User: A tryptophan sits on one of the helices at this site on the target, a hydrocarbon binding protein from Liquorilactobacillus. I have its sequence and that of a 70-residue minibinder.

Target: MDVKLFHELLNNNEHTTLFGYALIRDALLPDLIGDNANILYWSGKKLAREFLLTTETDLPLFFKQANWGDLKKIKNDKKQQIFKLDGAIVTQRIKRTPKADFLLEAGFIAETIQNQRGFISETIIKDIDKRKNAVTFLNQLDPNDPIDPNLVPEQEPFHLTDTPQEESEKD

Starting binder: SKKEELKKEVQKEGQQFLENIKKFGIRLTPLRIKRTLNLIYEKLKDKYPKEDIEEFLKELEPELEEIRKQ

A model of the two together, with the target as the first chain:
């Protein structure tokens, strides 16, 4: 997949409706995958290899752009990181979809951290707080299991819109 | 029995995990095994007693580790 085609979708003024997003994420995808829901976790890892984020602050920015919610890192050490996810879309999914999963997000976090830190990384959903409408992710690194340099993604970094706008359209 | 249904569900989840990692070309690791055992527990905890789930996870874990070491 050529992820450069997605770059034009960043920061544009058009909006995906909540209805349209929910049809894909919470109706169609669960129906297609059936009882094999963990496929979303591995698919999230695949997305992170394609949309390669090289800077620690890129994860929250990507989550914002993708309308996955407001992601915050609340604990960070050599073996573990804890992320909190909340915001309007997370609230809507938790309240409207009783068995809403966040495996896609967990897989994306795991692979991004793995690529940034150089060690095998996995993420679990530690808690879904239905009172506060927040999800807690626990990311675990294995310091004894470095990634294989031959399996490092060859993708160019996927640049979010923090840089000054390029005027390539004028040319 | 319900306990035999639980054993079959745990075994099914273990096989599905192995099929998924093969499909995605993913290597077995201790951390990925730990993660999948946690996911199986979370999926089944509302349907079965904790101690029964843990019994069958204790049977599944060494099977996955044996495959990993091959």
């Amino acid at each position: 997949m050529d992820v450069k085609l997605f770059h034009e979708l960043l920061n544009n003024n058009e909006h995906t409706t909540l209805f349209g997003y929910a049809l894909i994420r919470d109706a169609l995808l669960p129906d297609l995958i059936g009882d094999n829901a963990n496929i979303l976790y591995w698919s999230g890892k695949k997305l992170a290899r394609e949309f390669l984020l090289t800077t620690e602050t890129d994860l929250p920015l990507f989550f914002k752009q993708a309308n996955w919610g407001d992601l915050k890192k609340i604990k960070n050490d050599k073996k573990q990181q804890i992320f909190k996810l909340d915001g309007a879309i997370v609230t809507q999914r938790i309240k409207r979809t009783p068995k809403a999963d966040f495996l896609l997000e967990a897989g994306f976090i795991a692979e991004t951290i793995q690529n940034q830190r150089g060690f095998i990384s996995e993420t679990i959903i530690k808690d879904i707080d239905k009172r506060k409408n927040a999800v807690t992710f626990l990311n675990q690194l294995d310091p004894n299991d470095p990634i294989d340099p031959n399996l490092v993604p060859e993708q160019e970094p996927f640049h979010l819109t923090d840089t000054p706008q390029e005027e390539s359209e004028k040319d | 029995s319900k306990k035999e249904e639980l054993k079959k569900e745990v075994q099914k989840e273990g096989q599905q995990f192995l099929e998924n990692i093969k499909k995605f070309g993913i290597r077995l690791t201790p951390l990925r095994i730990k993660r999948t055992l946690n996911l199986i527990y979370e999926k089944l905890k509302d349907k079965y007693p904790k101690e029964d789930i843990e019994e069958f996870l204790k049977e599944l874990e060494p099977e996955l580790e044996e495959i990993r070491k091959q």

How are substitutions in the binder judged?

Expert: Each variant is compared with the parent, the best design so far. All structures and outcomes are computed predictions, with no laboratory measurement behind them. The starting binder has no reliably modelled position on the target.

User: Does Gln16→Asn, in the first helix, reduce affinity?

Expert: No, predicted affinity seems steady. The amide side chain gets shorter, but neither version docks convincingly, so there are no contacts to compare. The parent stays.

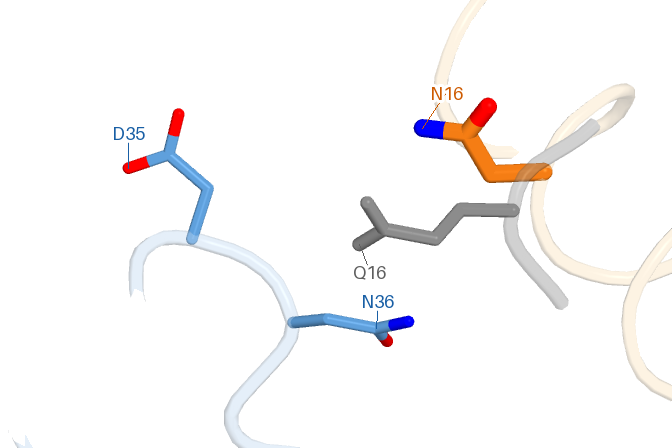
Gln16→Asn near target Asp35 and Asn36, with the old side chain gray, the new one orange and target residues blue. Here and below, any dashes link polar atoms that lie close in one sampled model; the description keeps to bonds found in a majority of the models.

User: Rank Arg27→Val, in the loop, against the parent.

Expert: The parent is predicted to bind more strongly and is kept. A long, positive side chain becomes short and nonpolar, but with both placements uncertain, contacts cannot explain the drop.

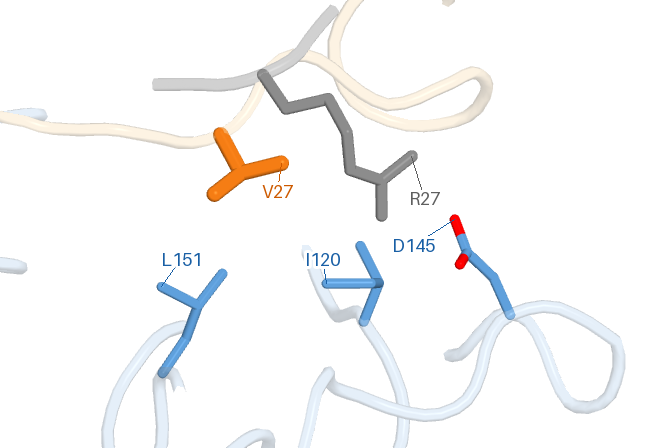
Arg27→Val with target Ile120, Asp145 and Leu151.

User: Predict the consequence of Lys43→Trp, in the second helix.

Expert: Probably no change in engagement. Trading a charge for a large ring leaves the binding mode unresolved, and the substitution is dropped.

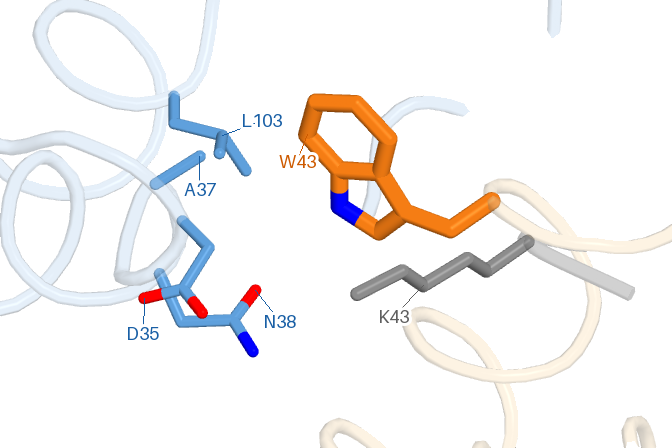
Lys43→Trp with target Asp35, Ala37 and Asn38.

User: Does Arg35→Tyr, also in the second helix, weaken binding?

Expert: No, predicted affinity rises greatly. The binder now takes a definite position, with Tyr35 lying against Glu122, Thr123 and Ile124 on a target strand. A flat ring plausibly covers that surface better than a flexible, charged arginine. This variant becomes the parent.

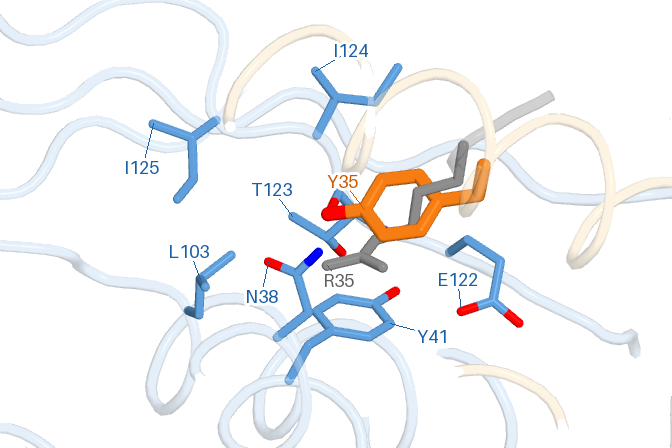
Arg35→Tyr with target Glu122, Thr123 and Ile124.

User: Which binds more strongly, Leu39→Met or the new parent?

Expert: The parent, according to the prediction, so leucine stays. From the second helix it touches target Asn38, while methionine also reaches Tyr41 and Trp42. The extra contacts do not explain the loss, though methionine may cost more to hold still.

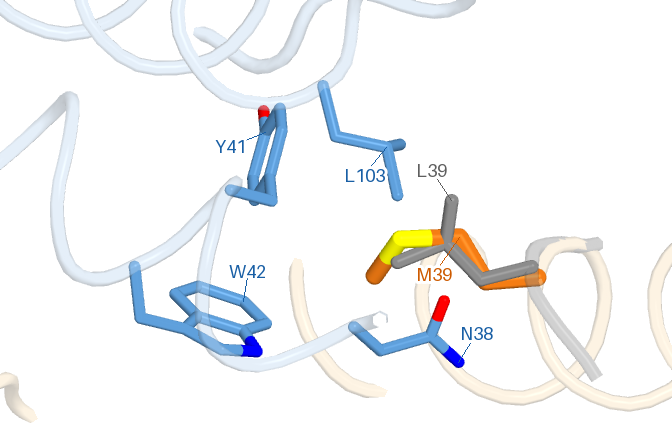
Leu39→Met with target Asn38, Tyr41 and Trp42.

User: What should Lys12→His, in the first helix, do to engagement?

Expert: Probably nothing. Lysine's salt bridge to target Asp35 becomes a hydrogen bond from histidine, suggesting that either polar partner serves. Lys12 is retained.

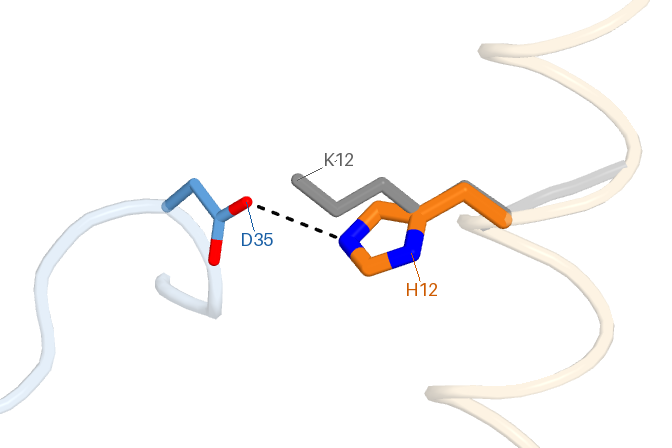
Lys12→His with target Asp35.

User: Does Phe24→Glu, in the same helix, lower affinity?

Expert: Yes, predicted affinity falls sharply. Phenylalanine nestles among target Ile39, Trp42, Ser43 and Lys46. Glutamate keeps only the Lys46 contact and the backbone hydrogen bond to Arg49, and binder Asn20 loses touch with Trp42. A carboxylate likely suits this largely nonpolar patch poorly, so Phe24 stays.

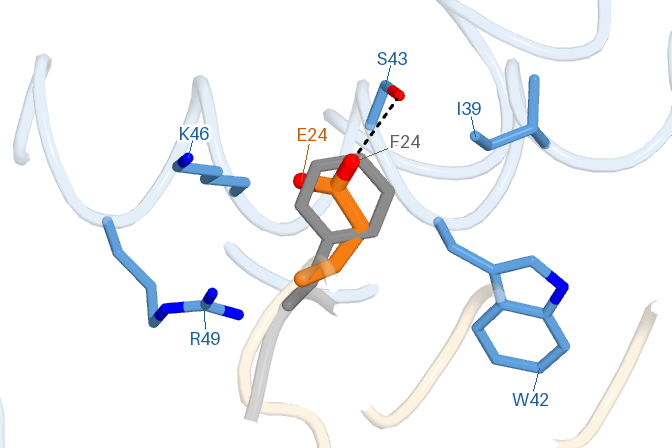
Phe24→Glu with target Ile39, Trp42, Ser43, Lys46 and Arg49.

User: How does Ile21→Met, a turn earlier, rank against the parent?

Expert: The parent is expected to bind more strongly and is kept. Both side chains touch target Trp42, and binder Lys23 even gains contact with Ile39. The contacts leave the decline unexplained; perhaps the stiffer, branched isoleucine fits the ring better.

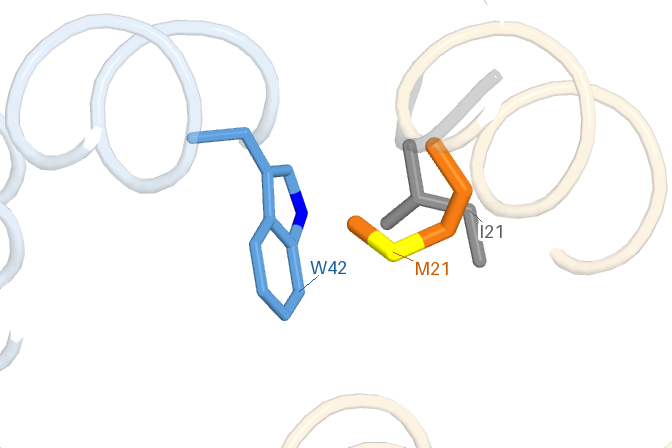
Ile21→Met with target Trp42.

User: Predict the effect of Asn38→Tyr in the binder's second helix.

Expert: Probably stronger engagement. Asparagine only grazes target Ile124, whereas tyrosine rests against it and hydrogen-bonds to the backbone of Ile125. Its length and hydroxyl seem to extend the hold on the strand beside binder Tyr35. This is the new parent.

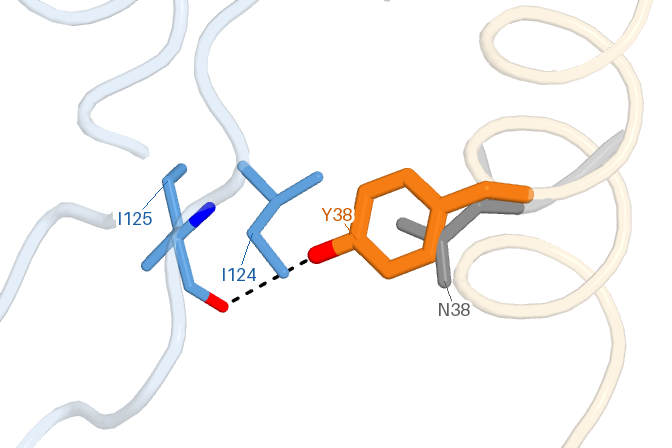
Asn38→Tyr with target Ile124 and Ile125.

User: Does Thr36→Val, in that helix, reduce affinity?

Expert: Yes, modelled affinity decreases, so threonine stays. Neither residue touches the target consistently, but binder Arg32 loses contact with target Trp42. Replacing the hydroxyl with a methyl may act indirectly, by shifting the helix.

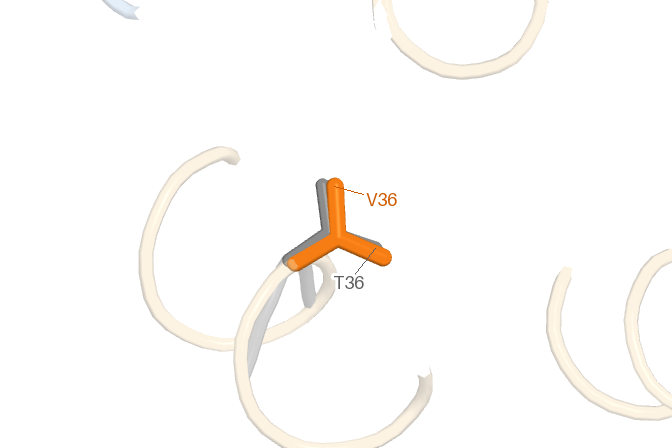
Thr36→Val, with no target residue close enough to be drawn.

User: Rank Arg32→Phe, also in the second helix, against the parent.

Expert: The parent is predicted to bind far more strongly and remains. Arginine lies against target Trp42, Ile120 and Glu122, forming a salt bridge with Glu122 and a hydrogen bond to Gln114, although it sits near the like-charged Lys45. With phenylalanine, the binder no longer has a dependable placement. The rigid ring may be too bulky for this space.

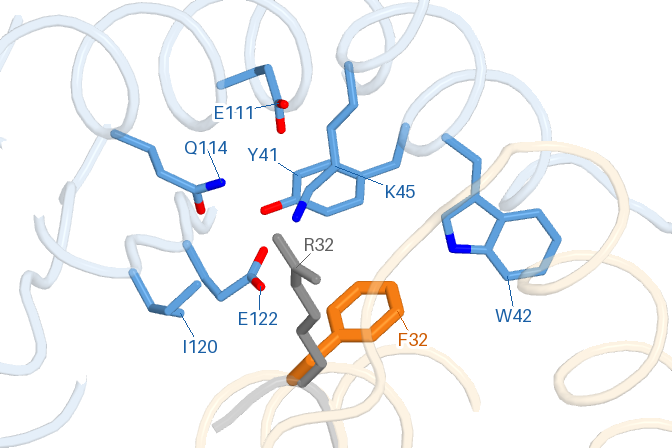
Arg32→Phe with target Trp42, Lys45, Gln114, Ile120 and Glu122.

User: What follows from Phe24→Met?

Expert: Probably weaker engagement, so Phe24 stays. Methionine keeps the same target partners, but binder Asn20 loses target Trp42 and binder Leu31 loses target Asp142. Alongside the larger drop with glutamate, this suggests that nonpolar character helps here and an aromatic ring fits best.

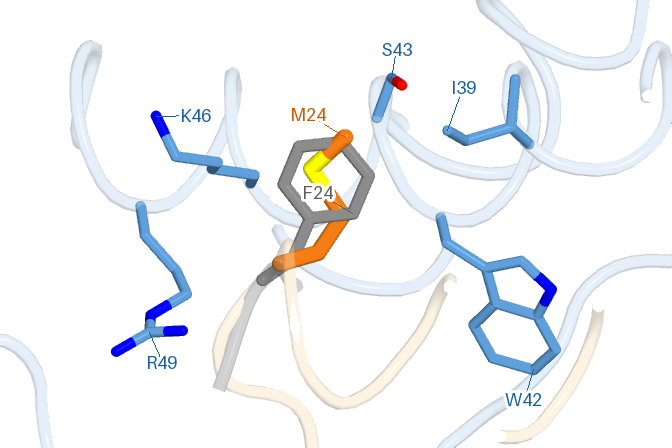
Phe24→Met with target Ile39, Trp42, Ser43, Lys46 and Arg49.

User: Does Lys43→Phe cost affinity?

Expert: Yes, predicted affinity decreases, and lysine is kept. It hydrogen-bonds to the backbone of target Asp35, while phenylalanine merely brushes Asp35 and Asn38; binder Leu31 also loses target Asp142. Losing the donor may be the cost. Tryptophan made no difference here earlier, but in a binder with no settled interface to disturb.

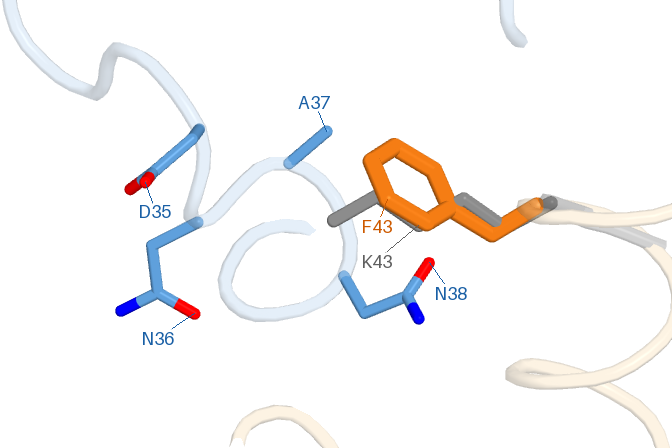
Lys43→Phe with target Asp35, Asn36, Ala37 and Asn38.

User: Which is stronger, Arg27→Met or the parent?

Expert: The parent is predicted to be stronger and stays. The loop trades a salt bridge with target Asp145 for nonpolar contact with Leu151, and binder Leu31 again loses target Asp142. Since valine also fared worse, the positive charge probably matters.

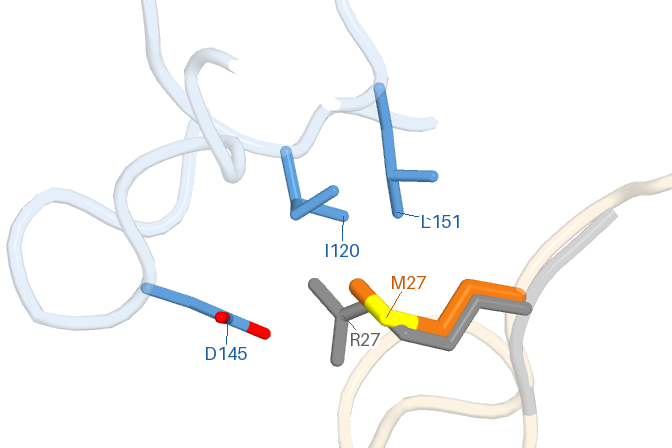
Arg27→Met with target Ile120, Asp145 and Leu151.

User: Predict the consequence of Arg32→Ala.

Expert: Probably stronger engagement. Alanine keeps only the contact with target Trp42, giving up arginine's salt bridge and hydrogen bond but also its closeness to Lys45. Binder Thr29 now meets target Ile120 and binder Leu39 meets Tyr41, while Leu31 loses Asp142. Given the phenylalanine result, a small side chain may let the helix seat better, and relief of charge repulsion may help. This variant becomes the parent.

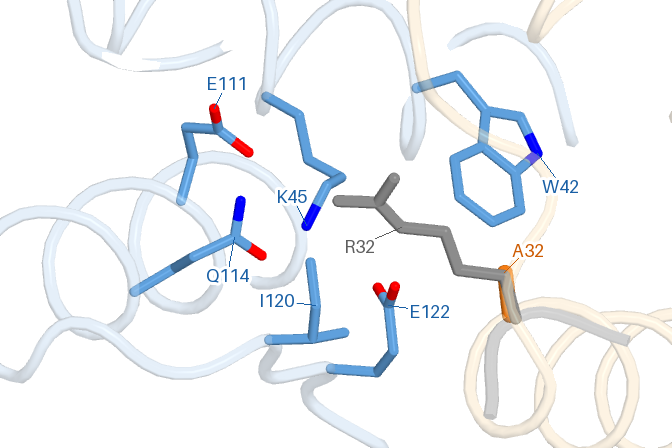
Arg32→Ala with target Trp42, Lys45, Gln114, Ile120 and Glu122.

User: Does Gln16→Arg reduce affinity?

Expert: No, predicted affinity holds steady. Glutamine hydrogen-bonds to target Asp35 and touches Asn36. Arginine touches both, forms a salt bridge with Asp35 and hydrogen-bonds to its backbone. The added charge may be redundant, since binder Lys12 already pairs with that aspartate. Gln16 stays.

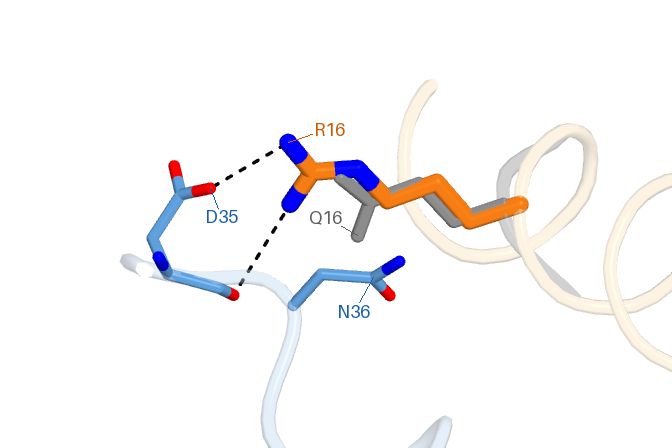
Gln16→Arg with target Asp35 and Asn36.

User: Which design is best overall?

Expert: The one carrying Arg35→Tyr, Asn38→Tyr and Arg32→Ala. It has a confidently modelled interface and is predicted to bind far better than the start.

Final binder: SKKEELKKEVQKEGQQFLENIKKFGIRLTPLAIKYTLYLIYEKLKDKYPKEDIEEFLKELEPELEEIRKQ

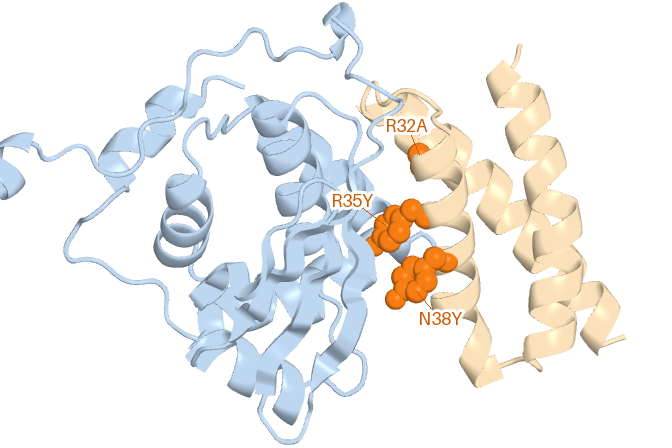
The final complex, with the target pale blue, the binder pale orange and side chains that differ from the start as orange spheres.

User: What does this target want from a binder?

Expert: The predictions favor nonpolar cover around target Trp42, supplied by binder Phe17, Ile21, Phe24, Ile26 and Ala32. Position 24 does best with an aromatic ring, and position 32 with a small side chain. Along the target strand, they favor tyrosines at binder positions 35 and 38, covering Glu122 to Ile124 and hydrogen-bonding to the Ile125 backbone, with binder Leu31 alongside.

At the acidic edges, they favor binder Arg27 facing target Asp145 and Lys43 reaching the backbone of target Asp35. Binder positions 12 and 16 accept the polar alternatives tried.

They disfavor a carboxylate at binder position 24, a bulky ring at 32, nonpolar replacements at 27, phenylalanine at 43, valine for Thr36, and methionine for Ile21, Phe24 or Leu39. Extra contacts alone do not guarantee stronger predicted binding; how well each side chain fits its space appears to matter more.